Target, bacterial coenzyme PQQ synthesis protein D (PqqD): MNLNQTVIFVETVFAQKVDGEMVLLDMESENYFGLDEVGTAIWQAMQEYGTLQEVFNALLEQYAVEEEVLKKDLSDFVDKLVESGLVEVKEN

Starting binder, a nanobody numbered sequentially along its chain: QLQLVESGGGLVQAGGSLRLSCTASGSVIFMGWFRQGPGKEREFVAVIAVFSGNTYYVDSVKGRFTISRDNAKNTLYLQMNSLKSEDTAVYYCAALALGRPLSLYWGKGTRVTVSS

Co-folded model of the target and the binder:
Amino acid sequence: MNLNQTVIFVETVFAQKVDGEMVLLDMESENYFGLDEVGTAIWQAMQEYGTLQEVFNALLEQYAVEEEVLKKDLSDFVDKLVESGLVEVKEN
Amino acid sequence: QLQLVESGGGLVQAGGSLRLSCTASGSVIFMGWFRQGPGKEREFVAVIAVFSGNTYYVDSVKGRFTISRDNAKNTLYLQMNSLKSEDTAVYYCAALALGRPLSLYWGKGTRVTVSS
């Protein structure tokens, strides 16, 4: 993951929040994923902001979290979504 | 184990209508319809997100099919209007069950045959 990247959402992936946690369904692969509270917050921030740097900055302002912890969590989350085919990343 | 019970399939003339039903035995967060036509792979038809109410359709059925739910009865419907011969398929109800782990369940299917 590189903070200059932008996340591209796959059109066949549909999301619904259930009791504060996001559930994703990919209708093409018939795969589904539940996100915990942290993953849900990251997913929602990615819907609002352009680059991963902007997402990182927004999350850092909203949460009392150490910079290195957030960077690792964001990186791990985005990498997992890419590996699962739920998002793509675009270089700026 | 979530059970899905489908009904409403049958033989209908082109241009006609059918309404499919699917009742779920437990809590669900997505419900939808897939279909498998003769010699084809199973394809997505329509889905509803149970809590938001958002609906999505494959392009070939937009404007002709309507997915809906009666939450009190835990029952999914597919109203199929202006049916075409290419709509002939076995229609499967699918549901993503609320639980841990999340699980996707399938009905046995109901056959729809559209004659010219």

The site lies mostly on the target's strands, where F14, V18, V23, L25 and Y32 offer nonpolar surface beside polar Q16 and acidic E21 and E30. Target loops add T12 and M27. All structures and outcomes here are computed predictions, and no binding is measured.

## Round 1

Q: F30, in the binder's CDR1 loop, rests against target F14, A15, Q16 and L25. Does F30H reduce predicted binding?

A: Yes, sharply. The binder can no longer be placed with confidence. Histidine is probably too small and polar for this largely hydrophobic patch.

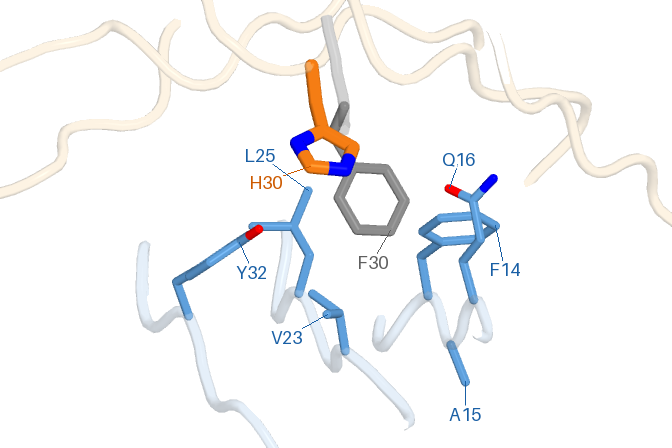
F30H near target F14, Q16 and L25, with the old side chain gray, the new one orange and target residues blue. These views use one predicted model apiece and draw its polar contacts as dashes; only those that persist from model to model count as bonds in the text.

## Round 2

Q: Binder F51, in CDR2, touches target Q16 and V18 and has a backbone hydrogen bond to Q16. Rate F51Y: helps, hurts, or neutral?

A: About neutral in the prediction, so F51 stays. Tyrosine keeps the Q16 interactions but loses V18, suggesting that this contact matters little.

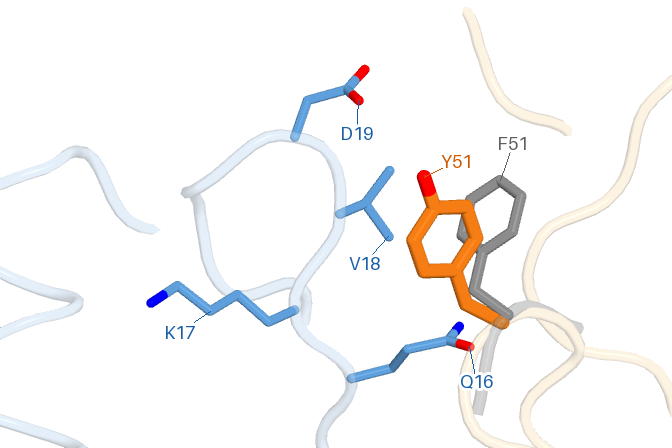
F51Y beside target Q16 and V18.

## Round 3

Q: Binder A49, in CDR2, touches target Q16. Briefly: A49N and predicted binding?

A: Improves it, and N49 joins the running best. Asparagine reaches target F14 and hydrogen-bonds to Q16. These gains may outweigh the backbone hydrogen bonds to Q16 that binder I29, V50 and F51 give up.

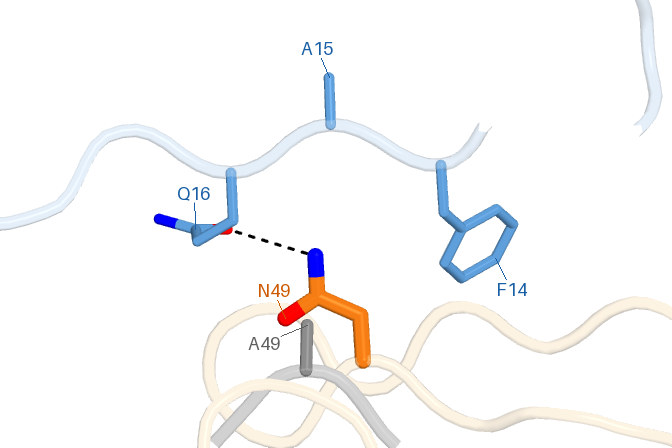
A49N beside target F14, A15 and Q16.

## Round 4

Q: Binder L102, in CDR3, lies against target V23, Y32 and F33. After L102I, is the binder expected to bind more or less avidly?

A: Less avidly, it seems. Isoleucine touches the same residues, but binder N49 loses its packing against target F14 and Q16. Branching nearer the backbone may shift how the binder sits.

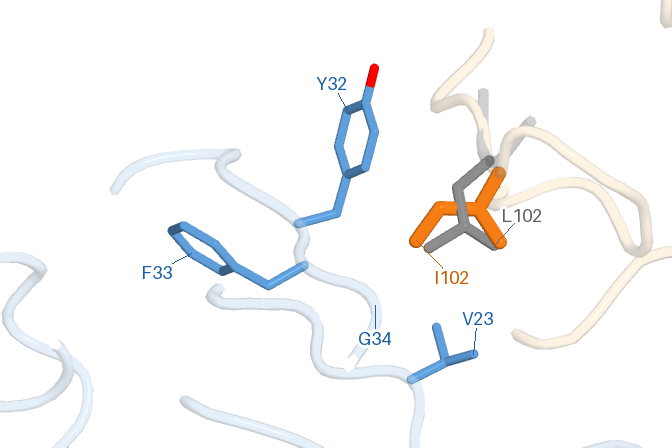
L102I beside target V23, Y32 and F33.

## Round 5

Q: Binder I29 touches target Q16, V18 and V23, F30 fills the adjoining patch, and N54 and T55 graze target F14. Do I29M, F30N, N54I and T55V together reduce predicted binding?

A: Yes, greatly, and no reliable complex emerges. Losing the F30 ring is a plausible cause given round 1, though the four effects cannot be separated.

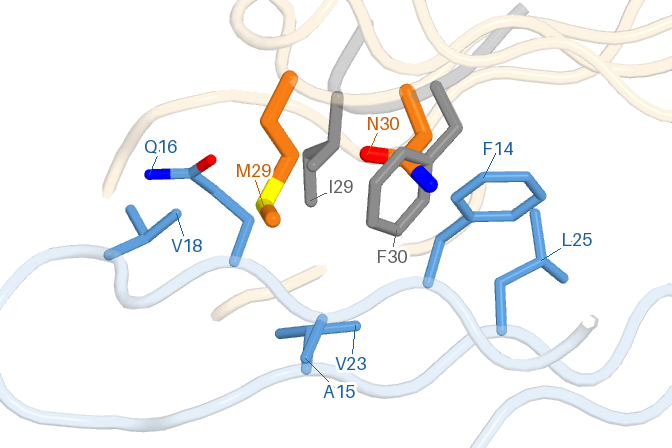
F30N and I29M near target F14, Q16, V18, V23 and L25.

## Round 6

Q: Binder N49 touches target F14 and hydrogen-bonds to Q16. Does N49L help, hurt, or make no difference?

A: It hurts predicted binding. Leucine still touches Q16 but loses the hydrogen bond and the F14 contact. As the two side chains are similar in size, asparagine's polar amide is probably what counts.

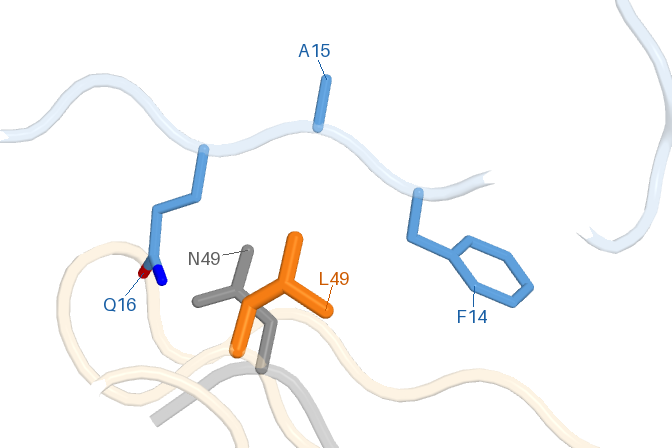
N49L beside target F14, A15 and Q16.

## Round 7

Q: Binder L104, in CDR3, leans on target E30 and Y32. Briefly: L104I and predicted binding?

A: Impairs it. Isoleucine keeps Y32 but loses E30, while binder Y56 gains target T12 and L102 regains a backbone hydrogen bond to Y32. Leucine's shape may better span its two target neighbours.

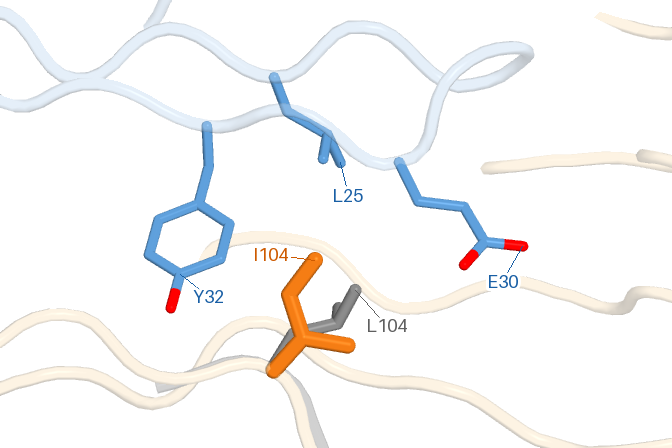
L104I beside target L25, E30 and Y32.

## Round 8

Q: Binder V47, just before CDR2, touches target F14 and M27. After V47P, is modelled binding more or less avid?

A: More avid, it seems, and P47 is carried forward. Proline keeps both contacts. Binder Y56 now touches target T12 and hydrogen-bonds to its backbone, and binder F44 reaches target E28, although N49 packs less against Q16. Proline may reshape the backbone in a way that seats these neighbours better.

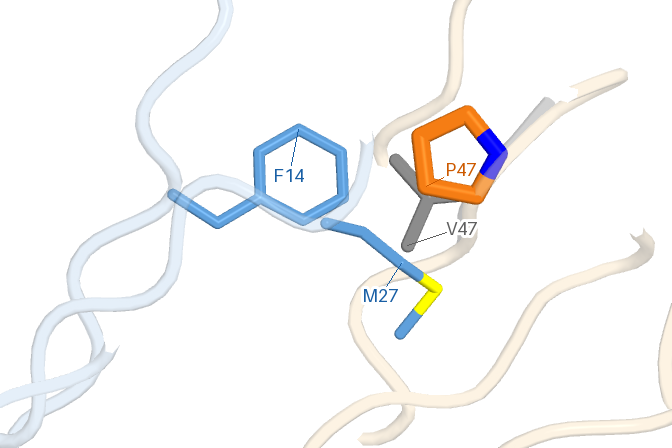
V47P beside target F14 and M27.

## Round 9

Q: Binder N54, in CDR2, now rests on target F14. Does N54Y reduce predicted binding?

A: Yes, it reduces it. Tyrosine also rests on F14 and no other contacts change, so they leave the drop unexplained.

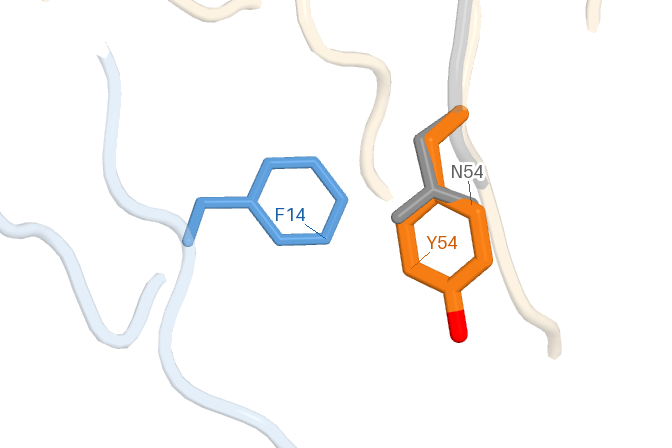
N54Y beside target F14.

## Round 10

Q: Binder G32 grazes target M27, I48 grazes target F14, F51 touches target Q16 and V18, and R100 forms a salt bridge with target E21. Rate G32V, I48K, F51Y and R100N together: helps, hurts, or neutral?

A: Hurts, by prediction. The first three positions keep similar contacts, but N100 finds no lasting partner. The lost charge pair is a likely contributor, though it is not tested alone.

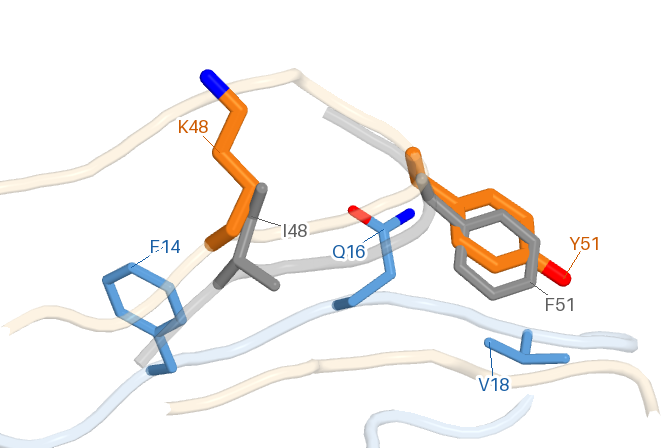
F51Y and I48K near target F14, Q16 and V18.

## Round 11

Q: Binder I29 touches target Q16, V18 and V23, I48 skims target F14, and L96 and L102 share target Y32, with L102 also on V23. Briefly: I29L, I48V, L96K and L102M, and predicted binding?

A: They impair it severely, leaving the binder's placement uncertain. A charged lysine may suit the packing around Y32 poorly, but any of the four could contribute.

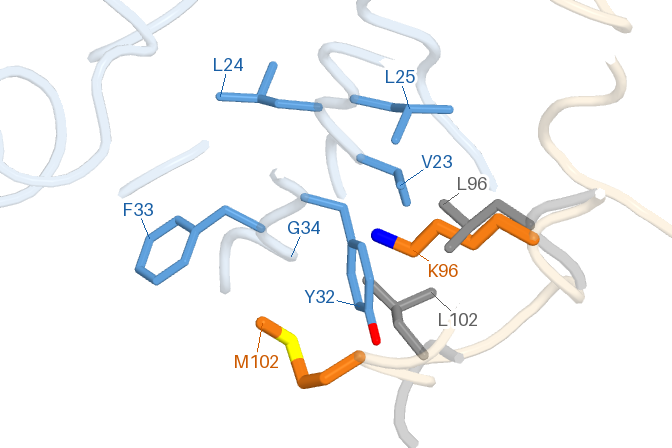
L102M and L96K laid onto the earlier design's pose, near target V23, Y32 and F33.

## Round 12

Q: Binder V50 has no consistent partner, N54 and Y56 touch target F14, Y56 also hydrogen-bonds to target T12, and R100 pairs with target E21. After V50A, N54Y, Y56M and R100K, is predicted binding more or less avid?

A: More avid, it seems, and all four enter the running best. A50 remains unengaged, Y54 touches F14, M56 touches T12 and F14 without the hydrogen bond, and K100 keeps the salt bridge. Binder F44 gains T12 too. N54Y alone hurts in round 9, so perhaps flexible methionine accommodates the new ring, or the other changes outweigh its cost.

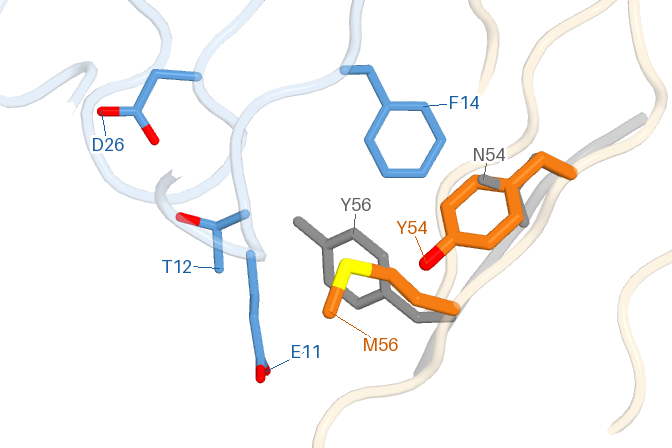
Y56M and N54Y near target T12 and F14.

## Round 13

Q: Binder F30 now contacts target F14, A15, Q16, V23 and L25. Does F30V reduce predicted binding?

A: Yes, drastically. Valine only brushes L25, suggesting that a hydrophobic side chain here also needs reach.

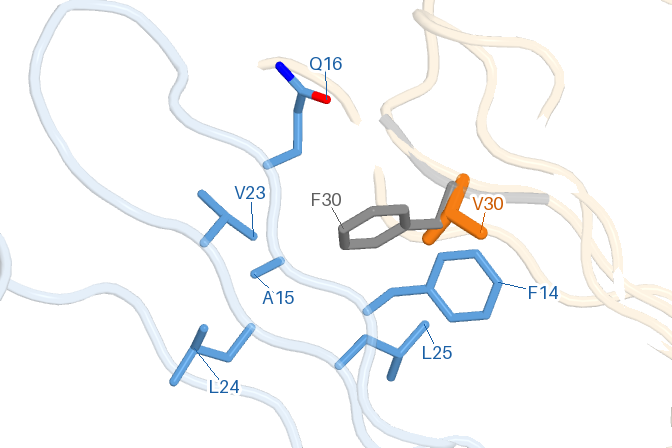
F30V near target F14, Q16, V23 and L25.

## Round 14

Q: Binder I48, L98 and S103 skim target F14, V18 and Y32 respectively, while L102 sits against target V23 and Y32. Do I48L, L98F, L102I and S103Y together help, hurt, or neither?

A: They hurt predicted binding badly. F98 packs against V18 and the rest keep their contacts, which does not explain the loss. L102I, unfavorable alone in round 4, may contribute.

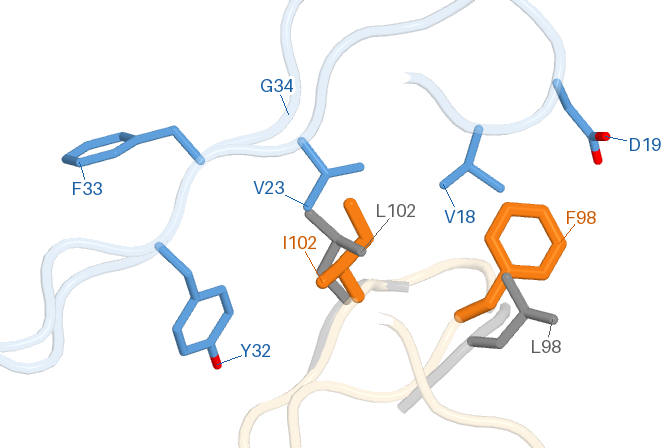
L102I and L98F near target V18, V23 and Y32.

## Round 15

Q: Binder P47 touches target F14 and M27. Briefly: P47V and predicted binding?

A: Impairs it. Valine keeps both partners, but binder F30 loses target V23 while binder M56 gains M27. As in round 8, proline's advantage seems to lie in positioning other residues.

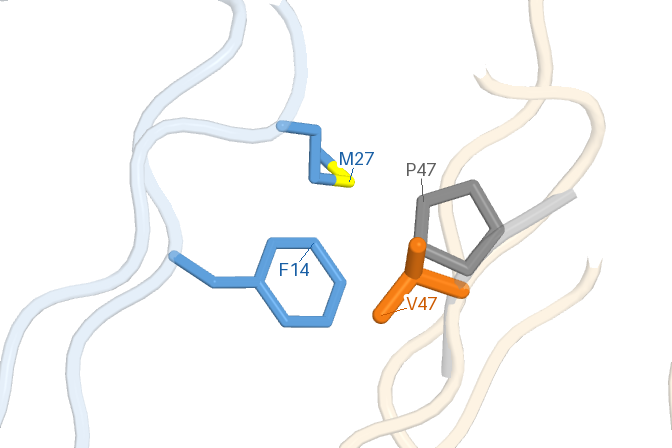
P47V beside target F14 and M27.

## Round 16

Q: Binder T55, at the end of CDR2, only grazes target F14. After T55R, is binding more or less avid?

A: Apparently neither; predicted binding looks about unchanged, and T55 stays. Arginine makes the same glancing contact, so this side chain probably points away from the interface.

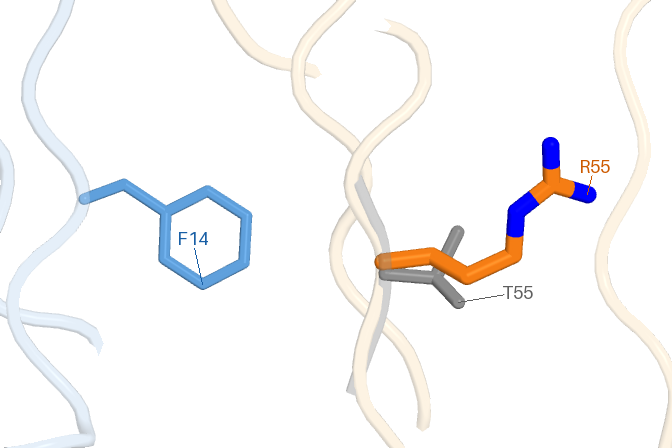
T55R near target F14.

## Round 17

Q: Binder F30 spans target F14, A15, Q16, V23 and L25. Does F30L reduce predicted binding?

A: Yes, steeply, and no dependable binding arrangement is found. Leucine is larger than valine but lacks the flat ring that this patch appears to need.

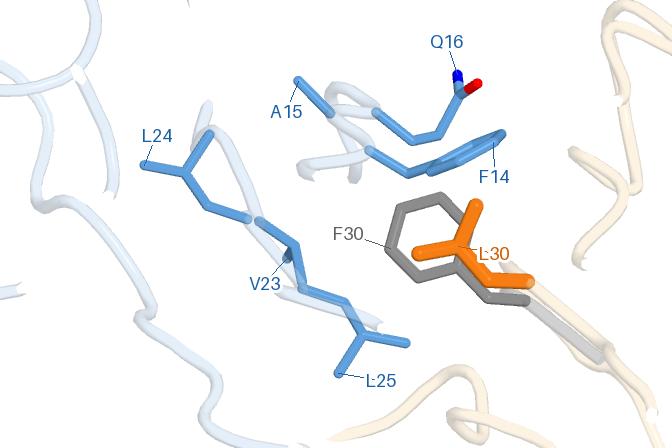
F30L near target F14, Q16, V23 and L25.

## Round 18

Q: Binder F30 still covers those same target residues. Rate F30W: helps, hurts, or neutral?

A: Hurts greatly in the prediction. Tryptophan keeps target F14 and L25 and reaches M27, but loses A15, Q16 and V23. Its double ring is probably too bulky to sit where phenylalanine does.

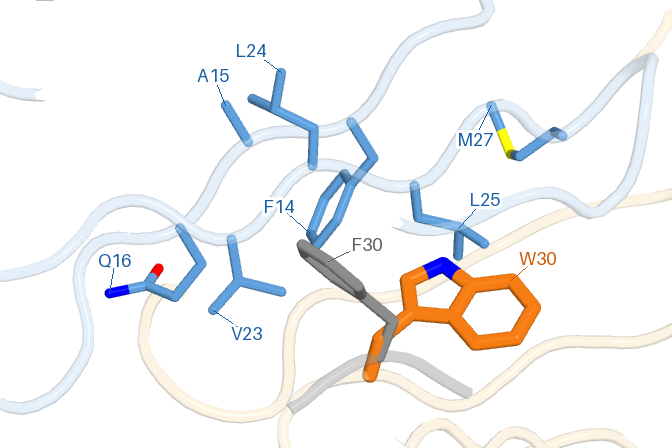
F30W near target F14, Q16, V23, L25 and M27.

## The overall best

The round 12 design is best, with predicted binding far better than at the start. It carries V47P, A49N, V50A, N54Y, Y56M and R100K.

Its sequence: QLQLVESGGGLVQAGGSLRLSCTASGSVIFMGWFRQGPGKEREFVAPINAFSGYTMYVDSVKGRFTISRDNAKNTLYLQMNSLKSEDTAVYYCAALALGKPLSLYWGKGTRVTVSS

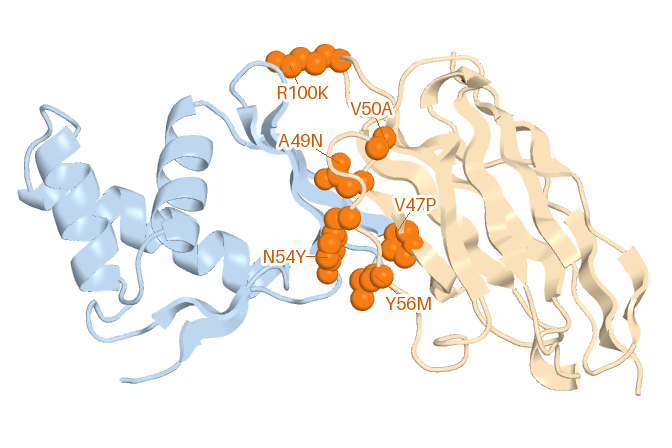
The whole final complex, with the target pale blue, the binder pale orange and side chains that differ from the start as orange spheres.

## What PqqD wants from a binder

Above all, the predictions favor phenylalanine at binder position 30, covering target F14, A15, Q16, V23 and L25. Nearby they favor asparagine at 49 to hydrogen-bond with target Q16, and proline at 47 against target F14 and M27. Binder Y54 and M56 also cover F14, but have support only as part of a combined change.

Around target Y32, leucine is preferred to isoleucine at binder positions 102 and 104. The best design also retains hydrophobic I29 and L96, and positive charges at 42 and 100 facing target E30 and E21, though none is tested alone. Binder positions 51 and 55 tolerate tyrosine and arginine respectively.

The predictions argue against smaller, larger or more polar replacements for F30, against losing the amide at 49, and against moving the side-chain branch toward the backbone at 102 or 104.